# Substitutions in a minibinder against a Synechococcus DUF3368 domain

A methionine on a helix of the target marked the binding site, accompanied by leucines and by the positively charged side chains of arginines and lysines. The target was a DUF3368 domain-containing protein from an unclassified Synechococcus, possibly a single domain of it, and the binder was a 79-residue helical miniprotein.

Target sequence: MPVMIDYDKLHGKLSMSKLLSIEPAPLRKLLKAGLRRGASPQELNVVIVDQFKWSPDSEEARRLLGHLKDIGWLVFEQERWKTHF

Starting binder: SSPLMEAVAALVLEFRDAPKPDPVVQARAVAAYKLVKREEAGDPGIQRSLKEIREFFREEVKKRPEYRGFLDLLERAAQ

The two are predicted to dock like this:
């Protein structure tokens, strides 16, 4: 099954409650990768390929990462992607 | 968010998405996350609840050793 993202549901401030309820599971795993020490671009690309089955260069990947960055859930700092609550 | 809180959050997500999820363990893990957050905020009156959750996970680790990482985090929060 292709991974489908309901972008209308990705808004507001991220919380643990929201993170636990986010669909689909690949998206929860992406945001999990940004916790603790965060994820290098290479580590995040592995998640994209393994969980979403998308090329890291795909329009789908670019759109998702761009959206998460725009709403402040994912931040790139010190060469690592970090999930921000 | 603190390194402890992010480590706890990551493990709660892992329990959420485990191959054989256990709703009771999930509920207790979420409760632990909230109590650790309250403890870091200086809220009083949460220590008994944290102790009970640590005791729960001490028993769960005996059944499923993969929970040890979470228990270790909760024990560090008690120090």
């Amino acid at each position: 099954m292709p991974v489908m993202i309901d972008y209308d549901k990705l808004h507001g401030k991220l919380s643990m409650s929201k993170l636990l309820s986010i669909e689909p599971a690949p998206l929860r795993k992406l945001l999990k990768a940004g916790l603790r020490r965060g994820a290098s671009p290479q580590e995040l690309n592995v998640v994209i390929v393994d969980q979403f089955k998308w090329s890291p260069d795909s329009e789908e990947a670019r759109r998702l990462l761009g959206h998460l960055k725009d709403i402040g859930w994912l931040v790139f700092e010190q060469e690592r992607w970090k999930t921000h609550f | 968010s603190s390194p402890l809180m992010e480590a706890v959050a990551a493990l709660v997500l892992e329990f959420r998405d485990a191959p054989k999820p256990d709703p009771v363990v999930q509920a207790r893990a979420v409760a632990a996350y909230k109590l650790v957050k309250r403890e870091e905020a200086g809220d009083p009156g949460i220590q008994r609840s944290l102790k009970e959750i640590r005791e729960f996970f001490r028993e769960e680790v005996k059944k499923r050793p993969e929970y040890r990482g979470f228990l270790d985090l909760l024990e560090r929060a008690a120090q």

All structures and effects came from computational prediction, and nothing was measured in a laboratory.

The starting binder engaged mainly through helix 1, which lay against the target's M16, L19 and L20, reached E23 and R28 with charged side chains, and also touched K32, L35 and R36. Each round made a substitution in the incumbent, the best design so far, and was compared with it.

## 1. E14H

The binder's E14, on helix 1, only grazed the target's K32. With histidine there, the design ranked worse. H14 grazed K32 too, while binder A10 lost contact with target R36 and binder L13 with target M16. Removing a negative charge near a basic surface may have been the cost.

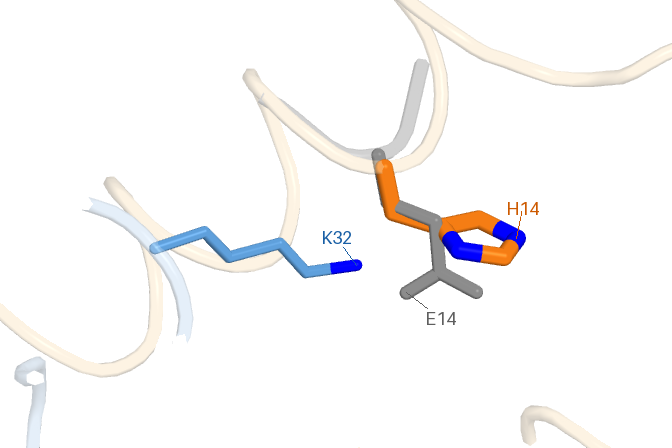
E14H beside target K32, with the old side chain in gray, the new one in orange and target residues in blue. The close-ups each come from a single predicted structure, whose polar contacts are dashed; the text follows the consensus of the predictions, so the two can differ.

## 2. L13M

L13, on helix 1, rested against the target's M16, L19 and K32. The modelled interface deteriorated with methionine. M13 kept those contacts and added target L20 and R28, and binder E14 formed a salt bridge with K32. The extra contacts did not explain the decline, although an unbranched, flexible side chain may be costlier to hold in place.

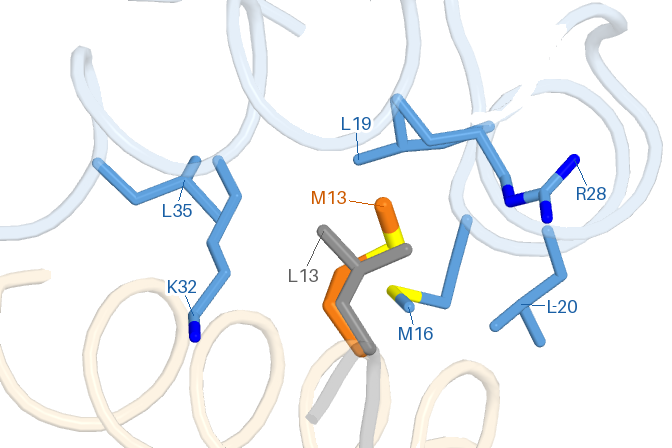
L13M among target M16, L19, L20, R28, K32 and L35.

## 3. D17E

D17, on helix 1, formed a salt bridge with the target's R28. The glutamate variant underperformed badly in silico and could not be placed reliably on the target. Since the charge was unchanged, the longer side chain may have fitted poorly here.

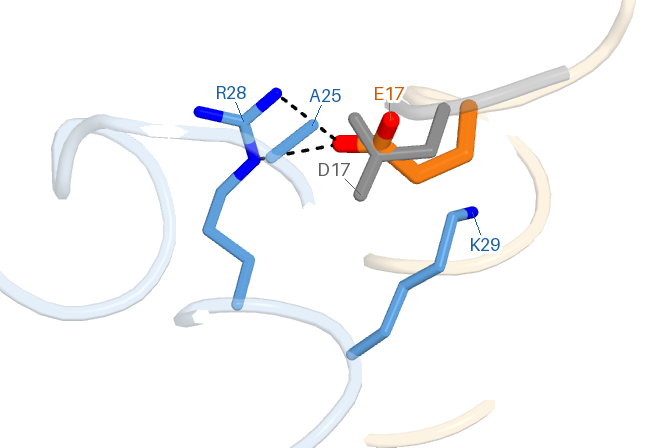
D17E near target A25, R28 and K29.

## 4. R16Q

The binder's R16, on helix 1, hydrogen-bonded to the backbone of target L20, leaned on L20 and R28, and formed a salt bridge with E23, despite the like charge of R28 nearby. Glutamine was predicted to bind much more weakly. It retained the L20 interactions but lost E23 and R28, and binder L13 shifted from target M16 to L20. Arginine's charge and reach probably mattered beyond the hydrogen bond.

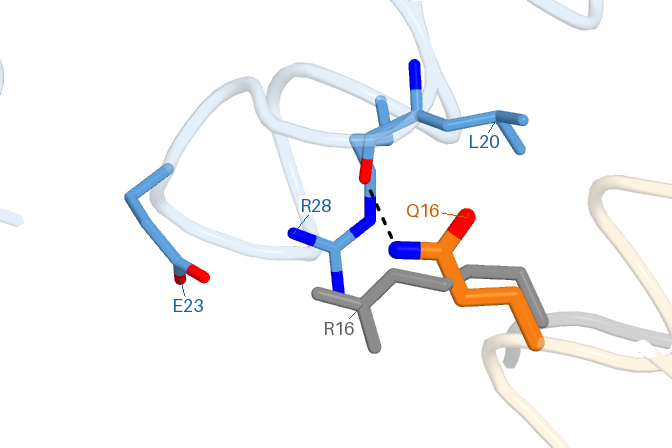
R16Q with target L20, E23 and R28.

## 5. L71A

L71, on binder helix 4, had no stable contact with the target. Shortening it to alanine gave a design that ranked worse. A71 also stayed clear of the target, yet binder L13 again exchanged target M16 for L20. The leucine may have supported the fold that positions helix 1.

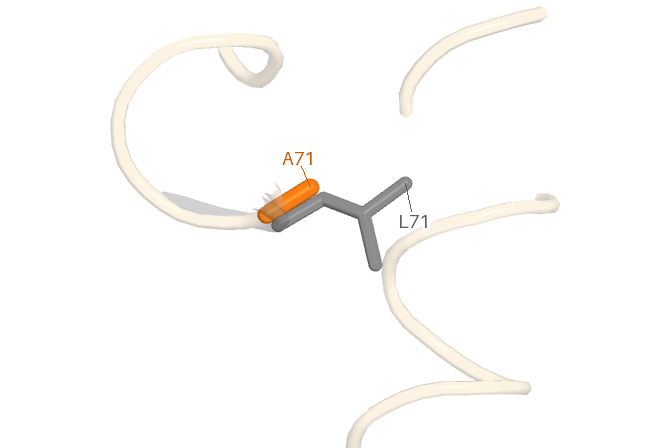
L71A, with no target residue close enough to be drawn.

## 6. E14V

Valine replaced the binder's E14, at the fringe of target K32. The modelled interface deteriorated sharply, and no dependable binding arrangement emerged. Valine removes the charge and is poorly suited to helices, either of which could have contributed.

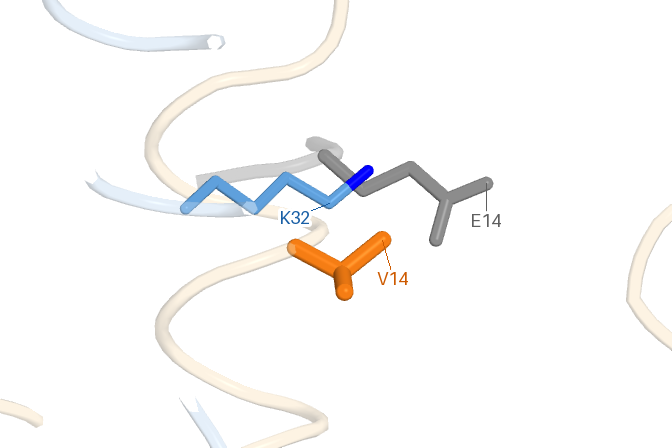
E14V near target K32, with the variant laid onto the earlier design's pose.

## 7. E14M

The same glutamate, in slight contact with target K32, was changed to methionine. This design ranked far worse, with its placement uncertain. Methionine is comfortable in helices, so helix preference alone was unlikely to explain the losses at this position.

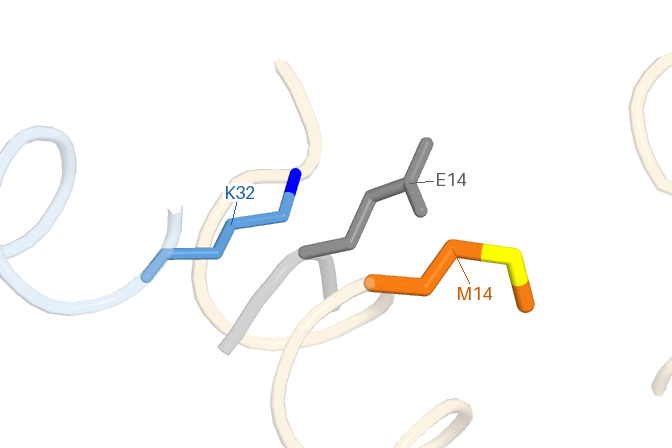
E14M beside target K32, shown with the variant superposed on the earlier pose.

## 8. R16Y

Tyrosine replaced the binder arginine that engaged target L20, E23 and R28. Predicted binding was much weaker, and the complex could not be modelled with confidence. Like glutamine, tyrosine offers no positive charge to E23, and its rigid ring may have been an added burden.

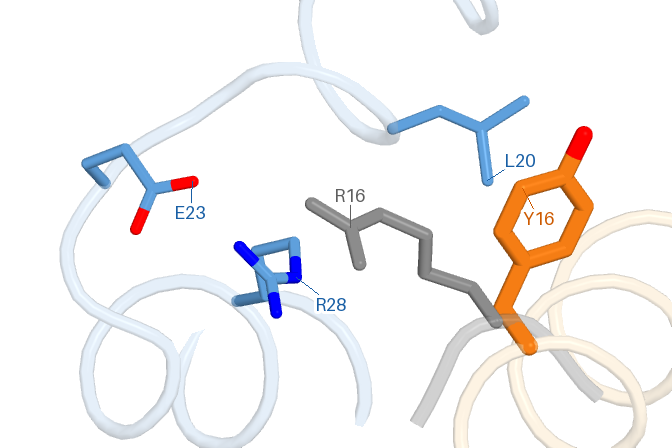
R16Y with target L20, E23 and R28.

## 9. E14Q

Glutamine, similar in shape but neutral, replaced E14 beside target K32. The variant underperformed by a wide margin and lacked a reliable position on the target. Every replacement here had removed the negative charge, suggesting that attraction to the basic site mattered even with little direct contact.

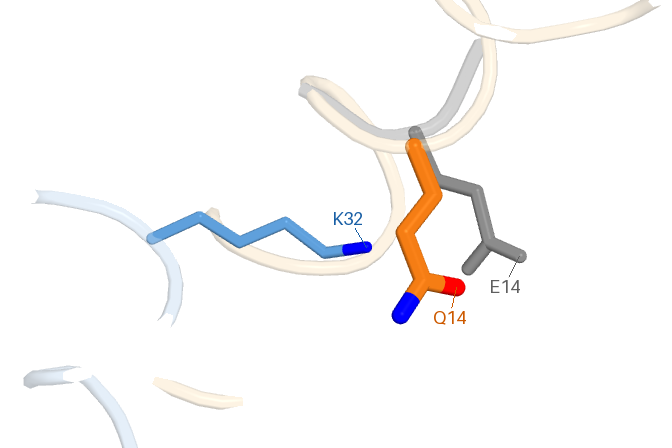
E14Q near target K32, with the variant overlaid on the earlier pose.

## 10. L13P

Proline replaced the binder's L13, which lay against target M16, L19 and K32. The design ranked far worse and yielded no trustworthy complex. Proline cannot donate a backbone hydrogen bond and probably distorted the main binding helix.

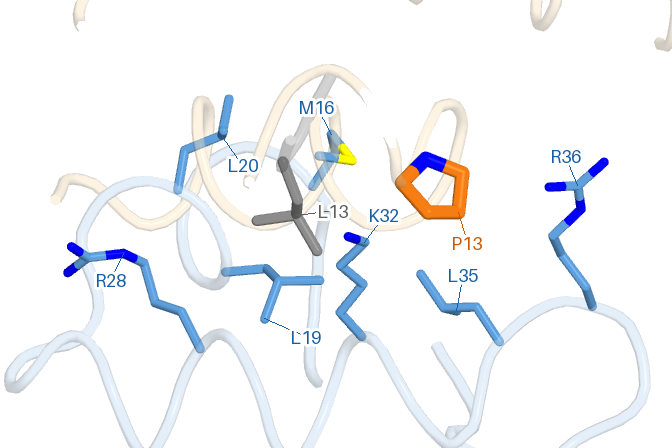
L13P laid onto the earlier pose, among target M16, L19, L20, R28, K32, L35 and R36.

## 11. G69E

G69, on binder helix 4, made no lasting contact with the target. With glutamate, the modelled interface improved greatly, and this design became the incumbent. E69 formed a salt bridge with target R36, while binder E6 ceased to lean on that residue. The acid plausibly complemented the basic edge of the site, and replacing glycine may also have steadied the helix.

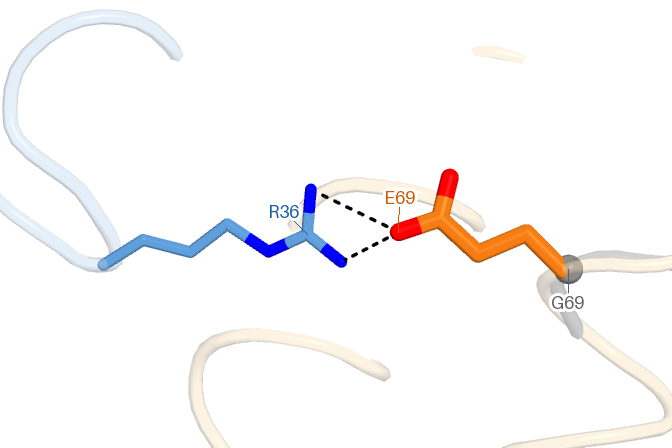
G69E with target R36.

## 12. Y67F

Y67, also on helix 4, had no persistent target contact. The phenylalanine variant underperformed the new incumbent in silico. F67 did not engage the target either, so the contacts offered no explanation; the missing hydroxyl may have served within the binder.

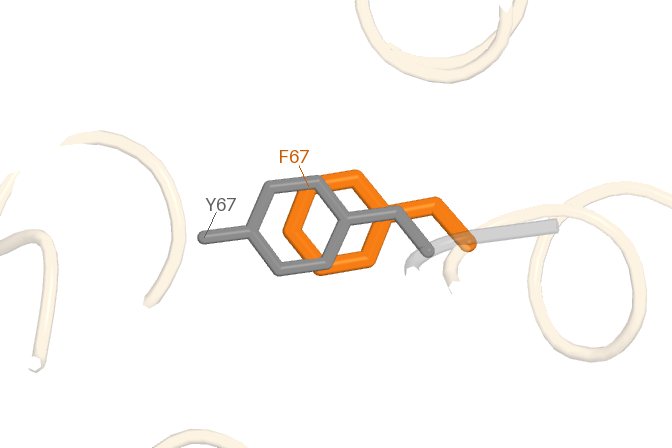
Y67F, with no target residue near enough to be shown.

## 13. A41P

A41 sat in a binder loop, without stable target contact. The proline variant was predicted to bind much more tightly and became the incumbent, carrying G69E+A41P. P41 itself stayed off the target, but binder S1 and M5 now lay against target F85, with S1 also making a backbone-to-backbone hydrogen bond to it. Binder A10 left target R36, and binder V12 and Y33 left target M16. Proline may have stiffened the loop and favored a different seating of the helices.

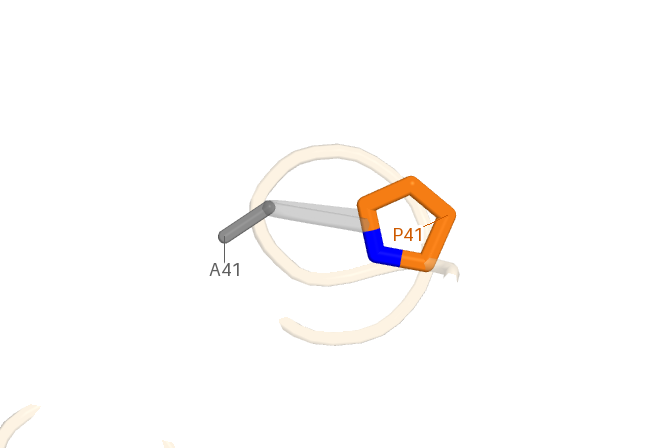
A41P, with the old binder laid onto the new pose and no target residue close enough to be drawn.

## 14. L13V

In this incumbent, L13 touched target L19, L20, R28 and K32. Valine left the ranking essentially unchanged and was not adopted. V13 kept all but the L20 contact, and binder S1 lost its hydrogen bond to target F85. A compact, branched hydrophobic residue apparently sufficed in this background.

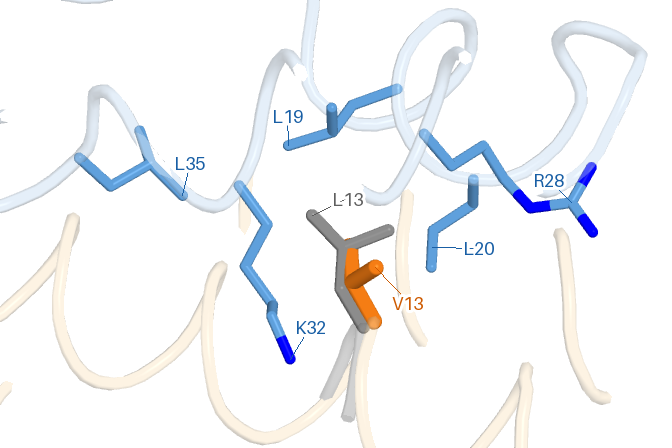
L13V among target L19, L20, R28, K32 and L35.

## 15. S1M

The binder's N-terminal S1 touched target F85 and hydrogen-bonded to its backbone. Methionine performed about equally in silico, so the incumbent stood. M1 still touched F85, without the hydrogen bond, while binder M5, E6 and V12 lost contact with target F85, L35 and L20, respectively. The larger hydrophobic side chain may have offset these losses.

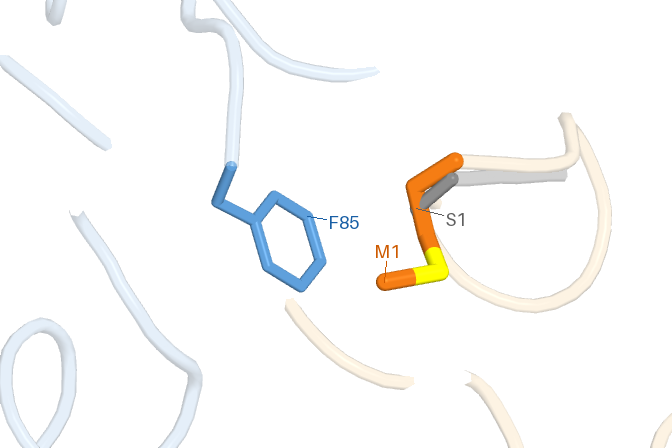
S1M against target F85.

## 16. D17S

D17 still formed its salt bridge with target R28. With serine, predicted binding was about the same, and the substitution was not kept. S17 merely brushed target K29, binder E14 settled against target K32, and binder R16 lost its links to target E23 and R28. Together with D17E, this suggested that shortness mattered more than charge, although the backgrounds differed.

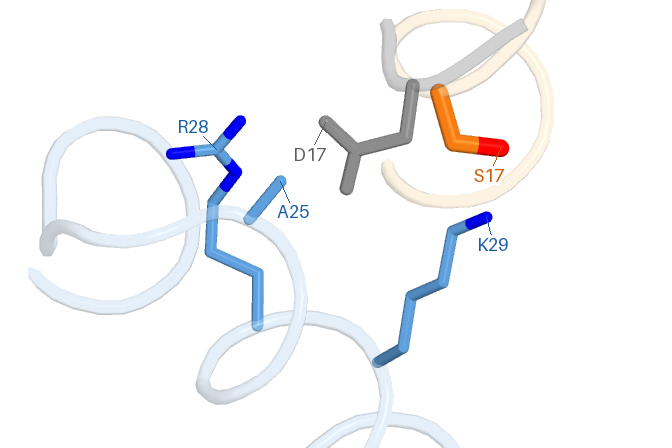
D17S near target A25, R28 and K29.

## 17. A7L

A7, on helix 1, lay against target R36. Leucine neither improved nor worsened the modelled interface appreciably, and the incumbent remained. L7 touched the same arginine, so its added bulk apparently found no further partner.

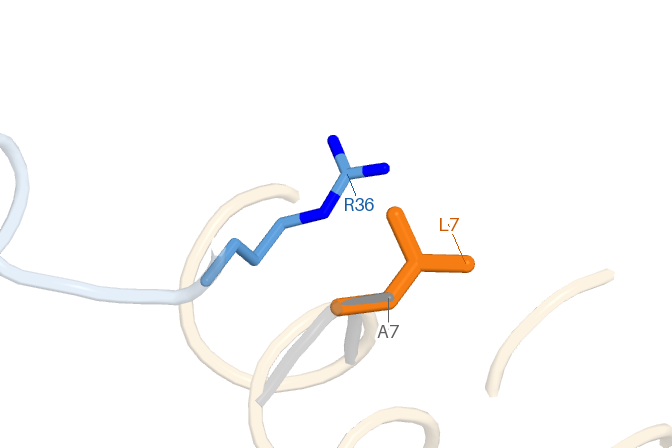
A7L beside target R36.

## The best design and what the target wants

The best design, G69E+A41P, ranked far better than the start and had a confidently predicted interface.

Final binder: SSPLMEAVAALVLEFRDAPKPDPVVQARAVAAYKLVKREEPGDPGIQRSLKEIREFFREEVKKRPEYREFLDLLERAAQ

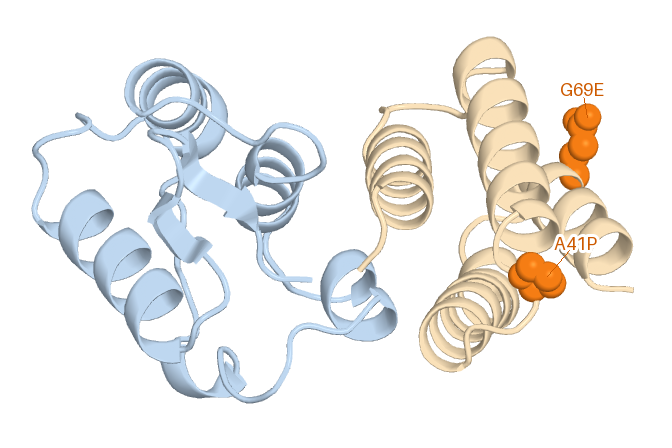
The final complex, with the target in pale blue, the binder in pale orange and the side chains that differ from the start as orange spheres.

The predictions favored hydrophobic cover for the target's M16, L19, L20 and F85. Binder M5, A9, V12 and L13 supplied it from helix 1, joined in the final model by I53 and F56 of helix 3, where E52 also hydrogen-bonded to the backbone of target M16 and S17. Position 13 suited leucine or, in the final background, valine.

Around this patch, the models favored arginine at binder position 16, facing target L20 and E23, a short side chain at 17, and glutamate at 14 and 69. The salt bridge from E69 to target R36 was not among the final contacts, so its benefit may have been broader than that pairing; binder E6 engaged target R36 and K82. Positions 1 and 7 tolerated larger hydrophobic residues without gain.

Away from the interface, the predictions favored proline at loop position 41 and retaining Y67 and L71. They argued against neutralizing E14, replacing R16, lengthening D17, or placing methionine or proline at position 13.